# Substitutions in an antibody Fv against a YheU family protein

Target, a bacterial YheU family protein: MIVEVPHRRLAAETLQKLIEEFVTRDGTDYGEQEASLERKVEDVRRQLERGEAVVLFDSESGSTHVSPKARGATGAGGGE

Starting Fv, with heavy (H:) and light (L:) chains each numbered sequentially and target residues left unprefixed: VH: DVQLVESGGGLVQPGGSLRLSCTVSGITISNYIMTWVRQAPGKGLEYIGYILPNGIEFYADSVKGRFTISKDTSKNTVYLQMNSLRAEDTAVYYCARQDLKIGALDLWGQGTLVTVSS VL: DIQMTQSPSTLSASVGDRVTITCQSSQNIGGNNTLSWYQQKPGKAPKLLIYWASKLQSGVPSRFSGSGSGTEFTLTISSLQPDDFATYYCAGSRFPIDITFGQGTKLEIK

The two are predicted to dock like this:
């Protein structure tokens, strides 16, 4: 089972670590020069604040990770 | 067969610290979301934090930065470290299991009383 | 954060009565969100009665039932028994994990 967890309730250092893991995994090194990790982390923080990204917990694998939010799947009924 | 037993409550001065334990038998806590809920005297229930199976911790704003949840899977025990205690932290503290499939707190301990007073 | 408001705050009733307690959420509870009901007696821990708004927890007497969807939910006791005088809490979640309790409804003997 995959569930969203509220990023605002995480300890600051834990959230930072999760964001850094997301930033360094795939989409940040490919085609990039020495762009600041700090800038990419800040972009993800804004995405989380705006609801464009979420933190997910997968109960089967035990993983917790940042993910882009799926658009339209639940937003048609719920807003926000 | 499943039991959750809180301990470590007592009287503590404002600004002090206290560590609560929740010892679990009958299930392995590493497979579940373990939760702390408190209840001030004569008041309702307050969900204050939880720890995921993978060890990641979440906190309510009222305790964030002052309380730390941890677990020791070898002892099948969950801890609540409470620092910088205030009078408003006076409550019975319960540990509970959250069953992710049903989204509810289906097992509860008996609670332990924490009193923060001069 | 989602807010849960129960009514009434206190309810007086007699053995044999049908009683209904209501719970209103500030946001829609649907999809991955959950609504549950708990019973608490003085000096005791809460006990889960109902989950997913309407599903009876194992070992809970069938006189308890839950209904509702969206923002309005009810707990009903069809024929009140002496053991049912207690405080009742609803709890709702916008995230399946992150639970908010209502303020409680105390059910007293008339």
């Amino acid at each position: 089972m995959i569930v969203e967890v509220p990023h605002r309730r995480l300890a600051a250092e834990t959230l930072q670590k999760l964001i850094e893991e997301f930033v360094t995994r795939d989409g940040t090194d490919y085609g990039e020069q020495e762009a600041s990790l700090e800038r990419k982390v800040e972009d993800v923080r804004r995405q989380l604040e705006r609801g464009e990204a979420v933190v997910l917990f997968d109960s089967e694998s035990g993983s917790t990770h940042v993910s882009p939010k799926a658009r339209g799947a639940t937003g048609a009924g719920g807003g926000e | 067969d499943v039991q959750l037993v809180e301990s470590g409550g007592g009287l503590v001065q404002p600004g002090g610290s206290l560590r609560l334990s929740c010892t679990v038998s009958g299930i392995t806590i590493s497979n579940y979301i373990m939760t702390w809920v408190r209840q001030a005297p004569g008041k309702g229930l307050e969900y204050i934090g939880y720890i995921l199976p993978n060890g990641i911790e979440f906190y309510a704003d009222s305790v964030k930065g002052r309380f730390t949840i941890s677990k020791d899977t070898s002892k099948n025990t969950v801890y609540l470290q409470m620092n910088s205690l205030r009078a408003e932290d006076t409550a019975v503290y319960y540990c509970a299991r959250q069953d992710l499939k049903i989204g509810a707190l289906d097992l509860w301990g008996q609670g332990t009383l924490v009193t923060v007073s001069s | 954060d989602i807010q849960m408001t129960q009514s009434p705050s206190t309810l007086s009733a007699s053995v044999g009565d049908r009683v209904t307690i209501t719970c209103q959420s500030s946001q829609n509870i649907g999809g991955n969100n959950t609504l549950s009901w708990y019973q608490q007696k003085p000096g005791k821990a809460p006990k889960l009665l109902i989950y997913w708004a309407s599903k009876l927890q194992s070992g809970v007497p069938s006189r308890f039932s839950g209904s509702g969807s969206g923002t309005e939910f009810t707990l009903t006791i069809s024929s009140l028994q002496p053991d049912d005088f207690a405080t009742y809490y609803c709890a709702g979640s916008r995230f399946p994990i992150d639970i908010t309790f209502g303020q409680g409804t105390k059910l007293e003997i008339k």

All structures and binding outcomes here were predicted computationally, and none was measured.

## H:P53V, H:N54Q and H:Y59Q

Together, H:P53V, H:N54Q and H:Y59Q were predicted to be severely damaging. In the parent sequence, these CDR-H2 residues had held separate sites: H:P53 lay against F57, H:N54 hydrogen-bonded to T64 and the G62 backbone, and H:Y59 made a backbone-to-backbone hydrogen bond with R9. The variant could not be placed reliably, so the cause remained unclear.

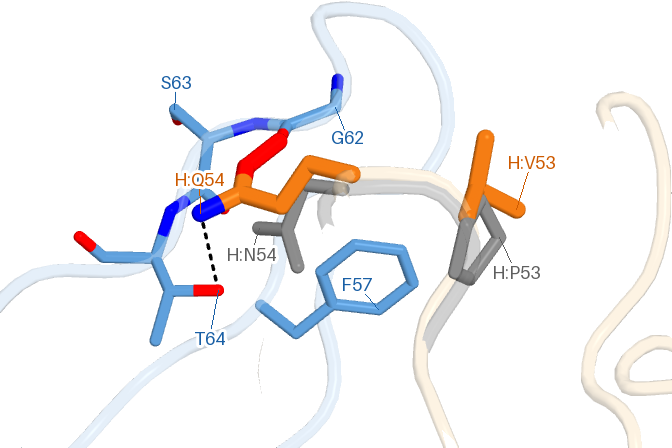
H:N54Q and H:P53V near F57, G62 and T64, with old side chains gray, new ones orange and target residues blue. These views use one predicted model apiece and draw its polar contacts as dashes; the text goes by what most predictions agree on, which may be fewer bonds.

## H:L52M and H:E57D

Predicted affinity decreased sharply with H:L52M and H:E57D. H:L52 had rested on F57, while H:E57 only grazed R9, L10 and A11. Flexible methionine may have suited the aromatic ring less well than leucine, but no dependable pose emerged to check this.

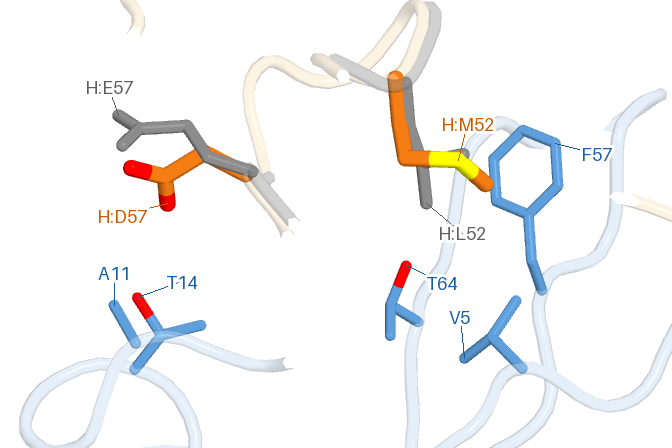
H:E57D and H:L52M with A11, T14 and F57.

## H:F58L and L:I97L

The variant with H:F58L and L:I97L was a better predicted binder and became the parent sequence. H:L58 kept the phenylalanine's contacts with V5, P6, R9 and L10, so an aromatic ring appeared unnecessary there. In CDR-L3, L:L97 settled against V3 and V5, which isoleucine had only brushed, although L:F95 lost P6. Either leucine could have improved the hydrophobic fit.

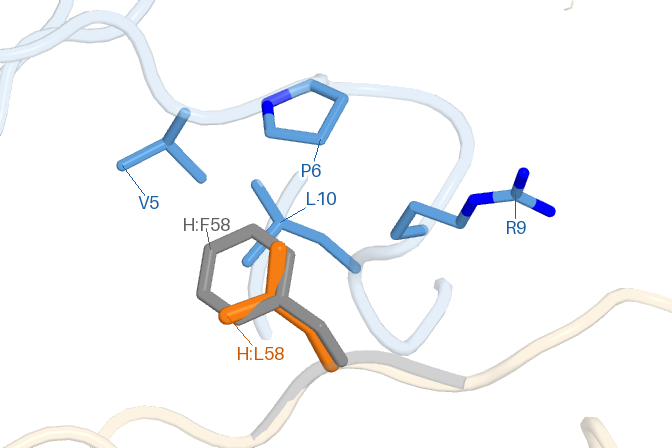
H:F58L with V5, P6, R9 and L10.

## H:I56V, H:K101D and H:I102L

Combining H:I56V, H:K101D and H:I102L decreased predicted affinity. The smaller H:V56 still met T14 and T64. In CDR-H3, H:101 remained marginal to M1 despite its reversed charge, and H:102 had no stable contact. Elsewhere, H:L100 replaced H:N54 against F57, L:D98 gained packing with R9, and L:D1 lost a salt bridge to R8. No single cause stood out.

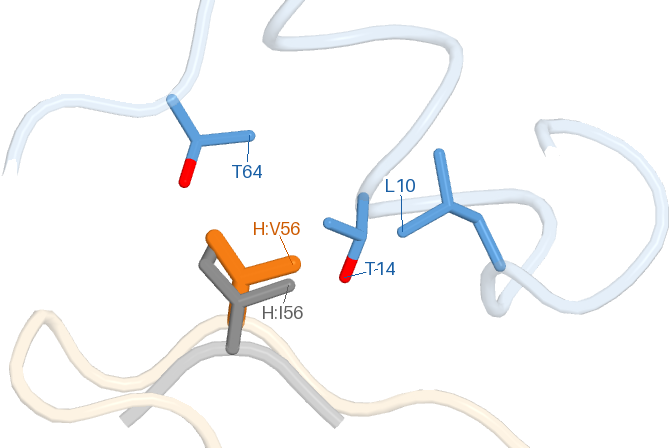
H:I56V with L10, T14 and T64.

## H:D99S and H:I102L

H:D99S with H:I102L gave a poorer predicted binder. Neither position engaged the target steadily, before or after. F57 again exchanged H:N54 for H:L100, suggesting an indirect effect through the shape of CDR-H3.

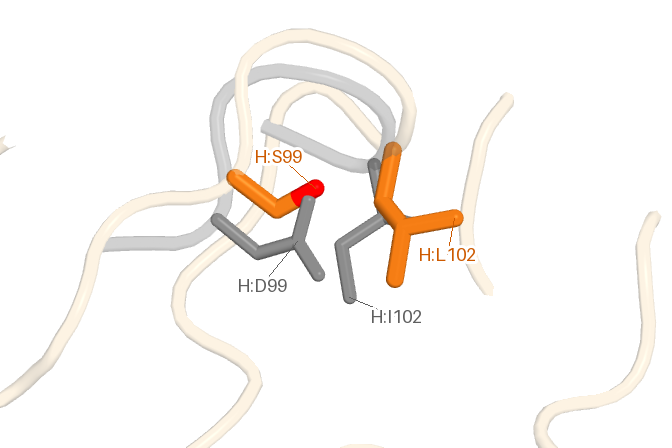
H:D99S and H:I102L, with no target residue close enough to draw.

## H:I56V, H:L58W and L:D98G

The set H:I56V, H:L58W and L:D98G was predicted to be highly damaging, and yielded no reliable pose. Tryptophan may have crowded the patch formed by V5, P6, R9 and L10. Glycine also removed the carboxylate that had paired with R9, and valine shortened the side chain beside T14 and T64.

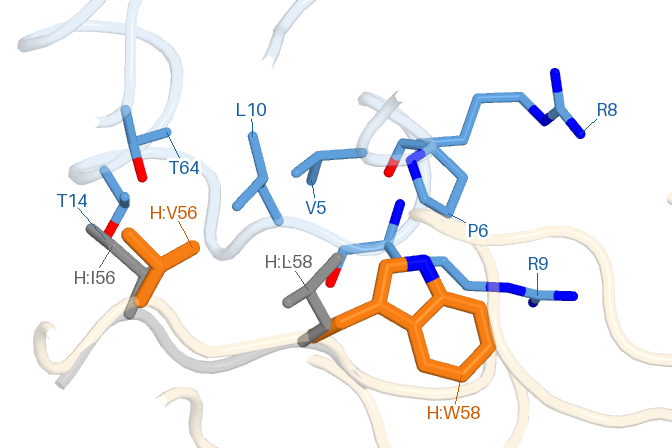
H:L58W and H:I56V laid onto the parent's pose, near V5, P6, R9, L10 and T64.

## H:I102L, L:G30Y and L:I99G

Predicted affinity increased with H:I102L, L:G30Y and L:I99G, and all three were carried forward. The new CDR-L1 tyrosine reached just to A76 and G78, while the other two positions made no steady contact. L:F95 gained V5 and P6, and L:D98 added packing with R9, although L:L97 lost V5 and L:D1 its salt bridge to R8. CDR-L3 may have settled more favorably beside the new glycine.

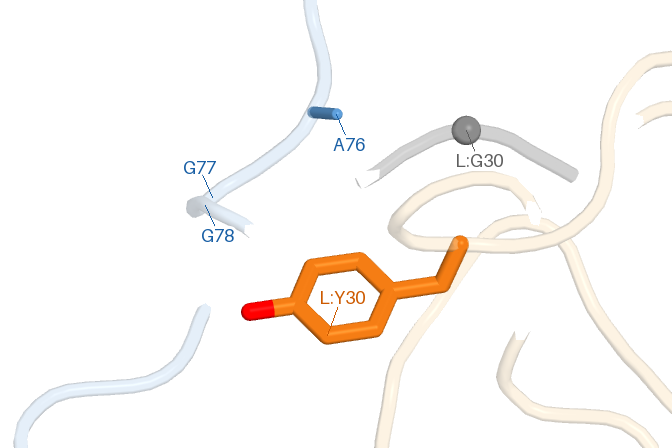
L:G30Y near A76, G77 and G78, with the earlier binder laid onto the variant's pose.

## H:N31T and L:T34A

H:N31T and L:T34A were predicted to be tolerated, with about the same result as the parent sequence, which was kept. Neither the old nor the new residues, in CDR-H1 and CDR-L1, touched the target consistently.

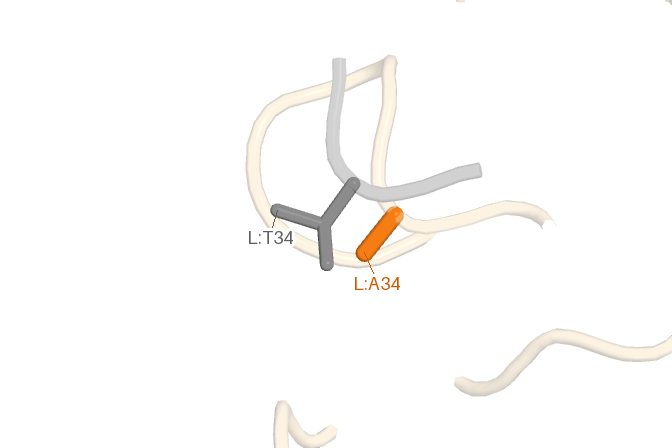
L:T34A, with no target residue within drawing range.

## H:N54Q and L:P96E

Pairing H:N54Q with L:P96E produced a much poorer predicted binder. Glutamine preserved the hydrogen bonds to G62 and T64, and glutamate still met V3. L:F95 lost V5 as L:L97 regained it, and L:Y30 reached G75. These changes did not explain so large a drop. Possibly, replacing proline loosened CDR-L3 while putting a charge against hydrophobic V3.

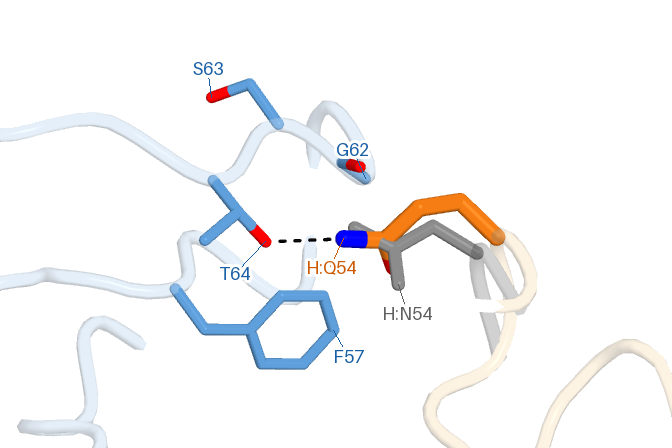
H:N54Q with F57, G62, S63 and T64.

## H:I33V, H:I56L and H:L100V

H:I33V, H:I56L and H:L100V were jointly predicted to be advantageous, and this variant became the parent sequence. H:L56 kept T64 and added L10, perhaps because leucine branches farther from the backbone than isoleucine. H:V100 retained M1 and traded V3 for S59, while H:33 stayed out of steady contact. The added hydrophobic packing was a plausible contributor, though it was not tested alone.

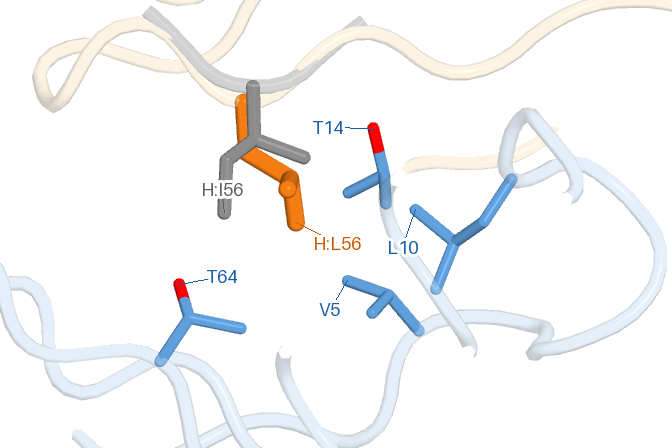
H:I56L with V5, L10, T14 and T64.

## H:G103S, L:K55N and L:F95K

With H:G103S, L:K55N and L:F95K, predicted affinity decreased greatly. The first two positions had no stable target contacts. L:F95 had covered E4, V5 and P6, whereas lysine kept only E4, forming a salt bridge with it. H:L58 also lost P6, while H:L56 gained V5. The charge pair apparently did not compensate for the lost nonpolar contact.

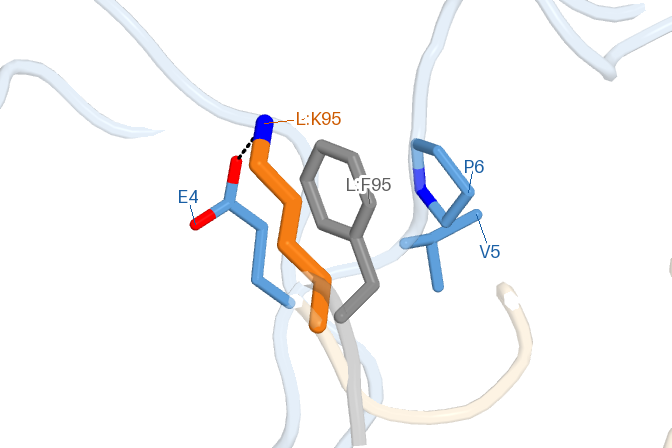
L:F95K with E4, V5 and P6.

## H:L56V and L:F95K

The H:L56V and L:F95K variant was a far poorer predicted binder. Valine exchanged L10 for T14, and lysine again bridged to E4 while giving up V5 and P6. The pose shifted, separating H:N54 from F57 and L:L97 from V3. New contacts, including a salt bridge from L:D1 to R9, did not appear to offset this.

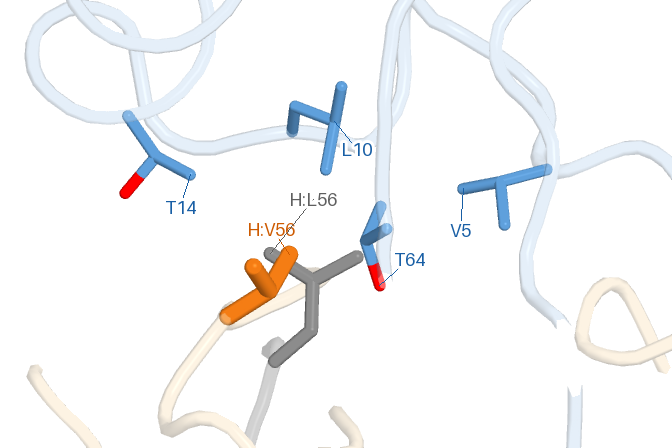
H:L56V with V5, L10, T14 and T64.

## L:R94K and L:F95K

L:R94K together with L:F95K was predicted to be strongly damaging. L:94 lost only a glancing contact with G77. The likelier cause was L:K95, which paired with E4 but left V5 and P6, as H:L58 again slipped off P6.

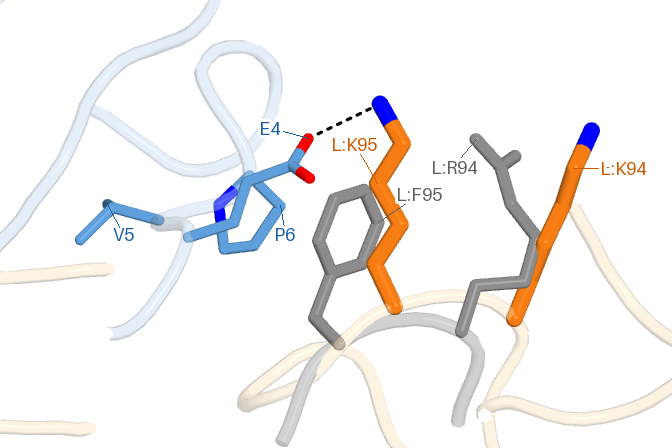
L:F95K and L:R94K with E4, V5 and P6.

## H:N54L and H:L56T

Introducing H:N54L and H:L56T decreased predicted affinity. H:L54 still touched G62 but lacked the amide needed for the hydrogen bonds to G62 and T64, and it lost F57, which L:L97 picked up. The shorter, polar H:T56 only skimmed L10, T14 and T64. Either loss could have weakened CDR-H2's modelled hold.

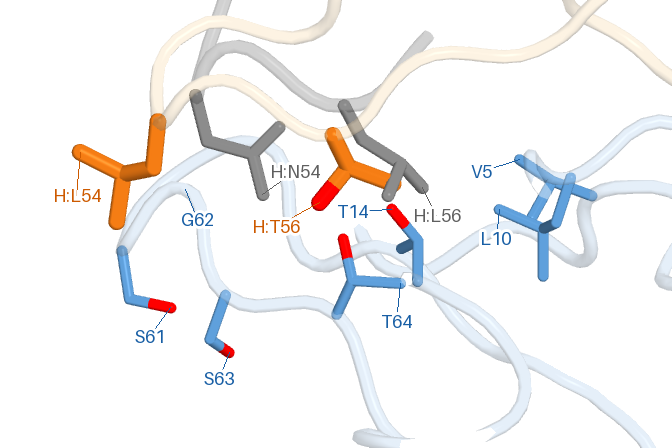
H:N54L and H:L56T with L10, T14, G62 and T64.

## H:I29V and H:N54G

H:I29V plus H:N54G made a poorer predicted binder. H:29 had no steady contact in either form. Glycine gave up the asparagine's hydrogen bonds and its contact with F57, leaving a faint touch on G62. This probably outweighed the new contacts of H:L56 with T14 and L:L97 with F57.

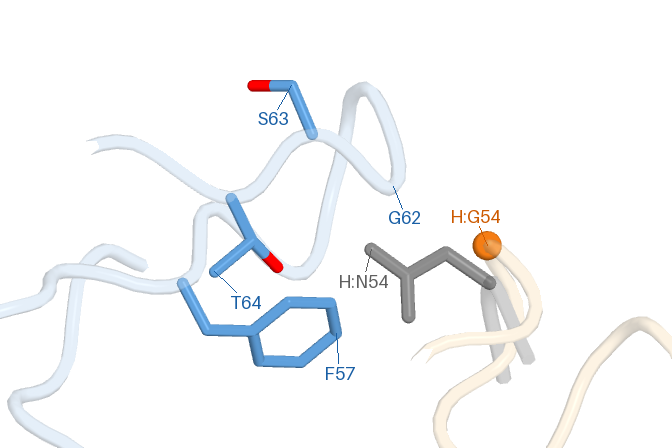
H:N54G with F57, G62, S63 and T64.

## L:I29V, L:R94K and L:F95K

The combination of L:I29V, L:R94K and L:F95K decreased predicted affinity steeply. Neither L:V29 nor L:K94 engaged the target steadily. This time L:K95 kept P6 alongside its E4 salt bridge, but still lost V5, and H:L58 lost P6. Every variant with this lysine fared much worse, implicating it even though it never appeared alone.

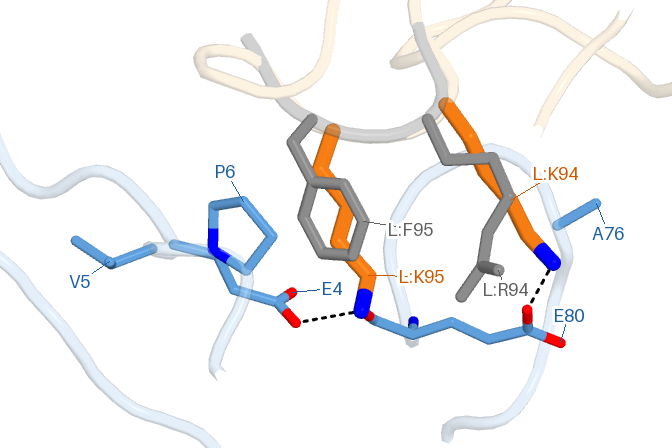
L:F95K and L:R94K with E4, V5, P6, A76 and E80.

## H:T28S, H:I29V and H:G55D

H:T28S, H:I29V and H:G55D were predicted to be neutral, and the parent sequence was retained. None contacted the target steadily, though framework residue H:K64 gained packing with L10. That H:I29V was tolerated here pointed to H:N54G as the cause of the earlier decrease.

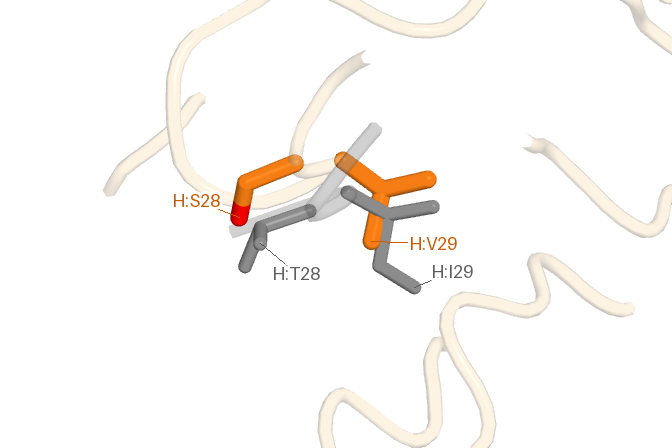
H:T28S and H:I29V, with no target residue near enough to show.

## What the predictions favor

The best design carried H:I33V, H:I56L, H:F58L, H:L100V, H:I102L, L:G30Y, L:I97L and L:I99G. It was a far better predicted binder than the starting Fv, with a moderately confident interface.

Final sequence: VH: DVQLVESGGGLVQPGGSLRLSCTVSGITISNYVMTWVRQAPGKGLEYIGYILPNGLELYADSVKGRFTISKDTSKNTVYLQMNSLRAEDTAVYYCARQDVKLGALDLWGQGTLVTVSS VL: DIQMTQSPSTLSASVGDRVTITCQSSQNIYGNNTLSWYQQKPGKAPKLLIYWASKLQSGVPSRFSGSGSGTEFTLTISSLQPDDFATYYCAGSRFPLDGTFGQGTKLEIK

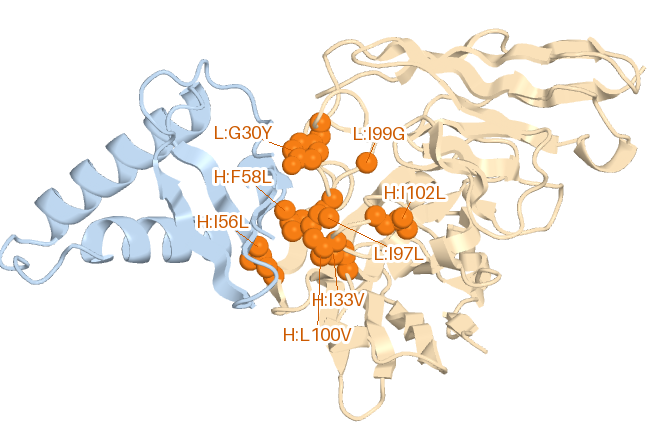
The final complex, with the target pale blue, the binder pale orange and the changed side chains as orange spheres.

The predictions favored nonpolar coverage of the target's N-terminal stretch: leucines at H:56 and H:58 around L10, phenylalanine at L:95 across E4, V5 and P6, and L:P96 and L:L97 against V3. H:L52 and H:P53 covered F57, with H:V100 at M1 and S59, and L:Y30 at G77.

The favored polar anchors were asparagine at H:54 for G62 and T64, aspartate at L:98 for R9, the H:Y59 backbone for R9, and H:K64 for the R8 and L10 backbones.

Because substitutions came in groups, individual preferences remain inferences. The predictions argued most consistently against lysine at L:95, even with its salt bridge, against replacing H:N54, and against valine or threonine at H:56. Single variants also cautioned against tryptophan at H:58, glutamate at L:96 and loss of the L:98 carboxylate.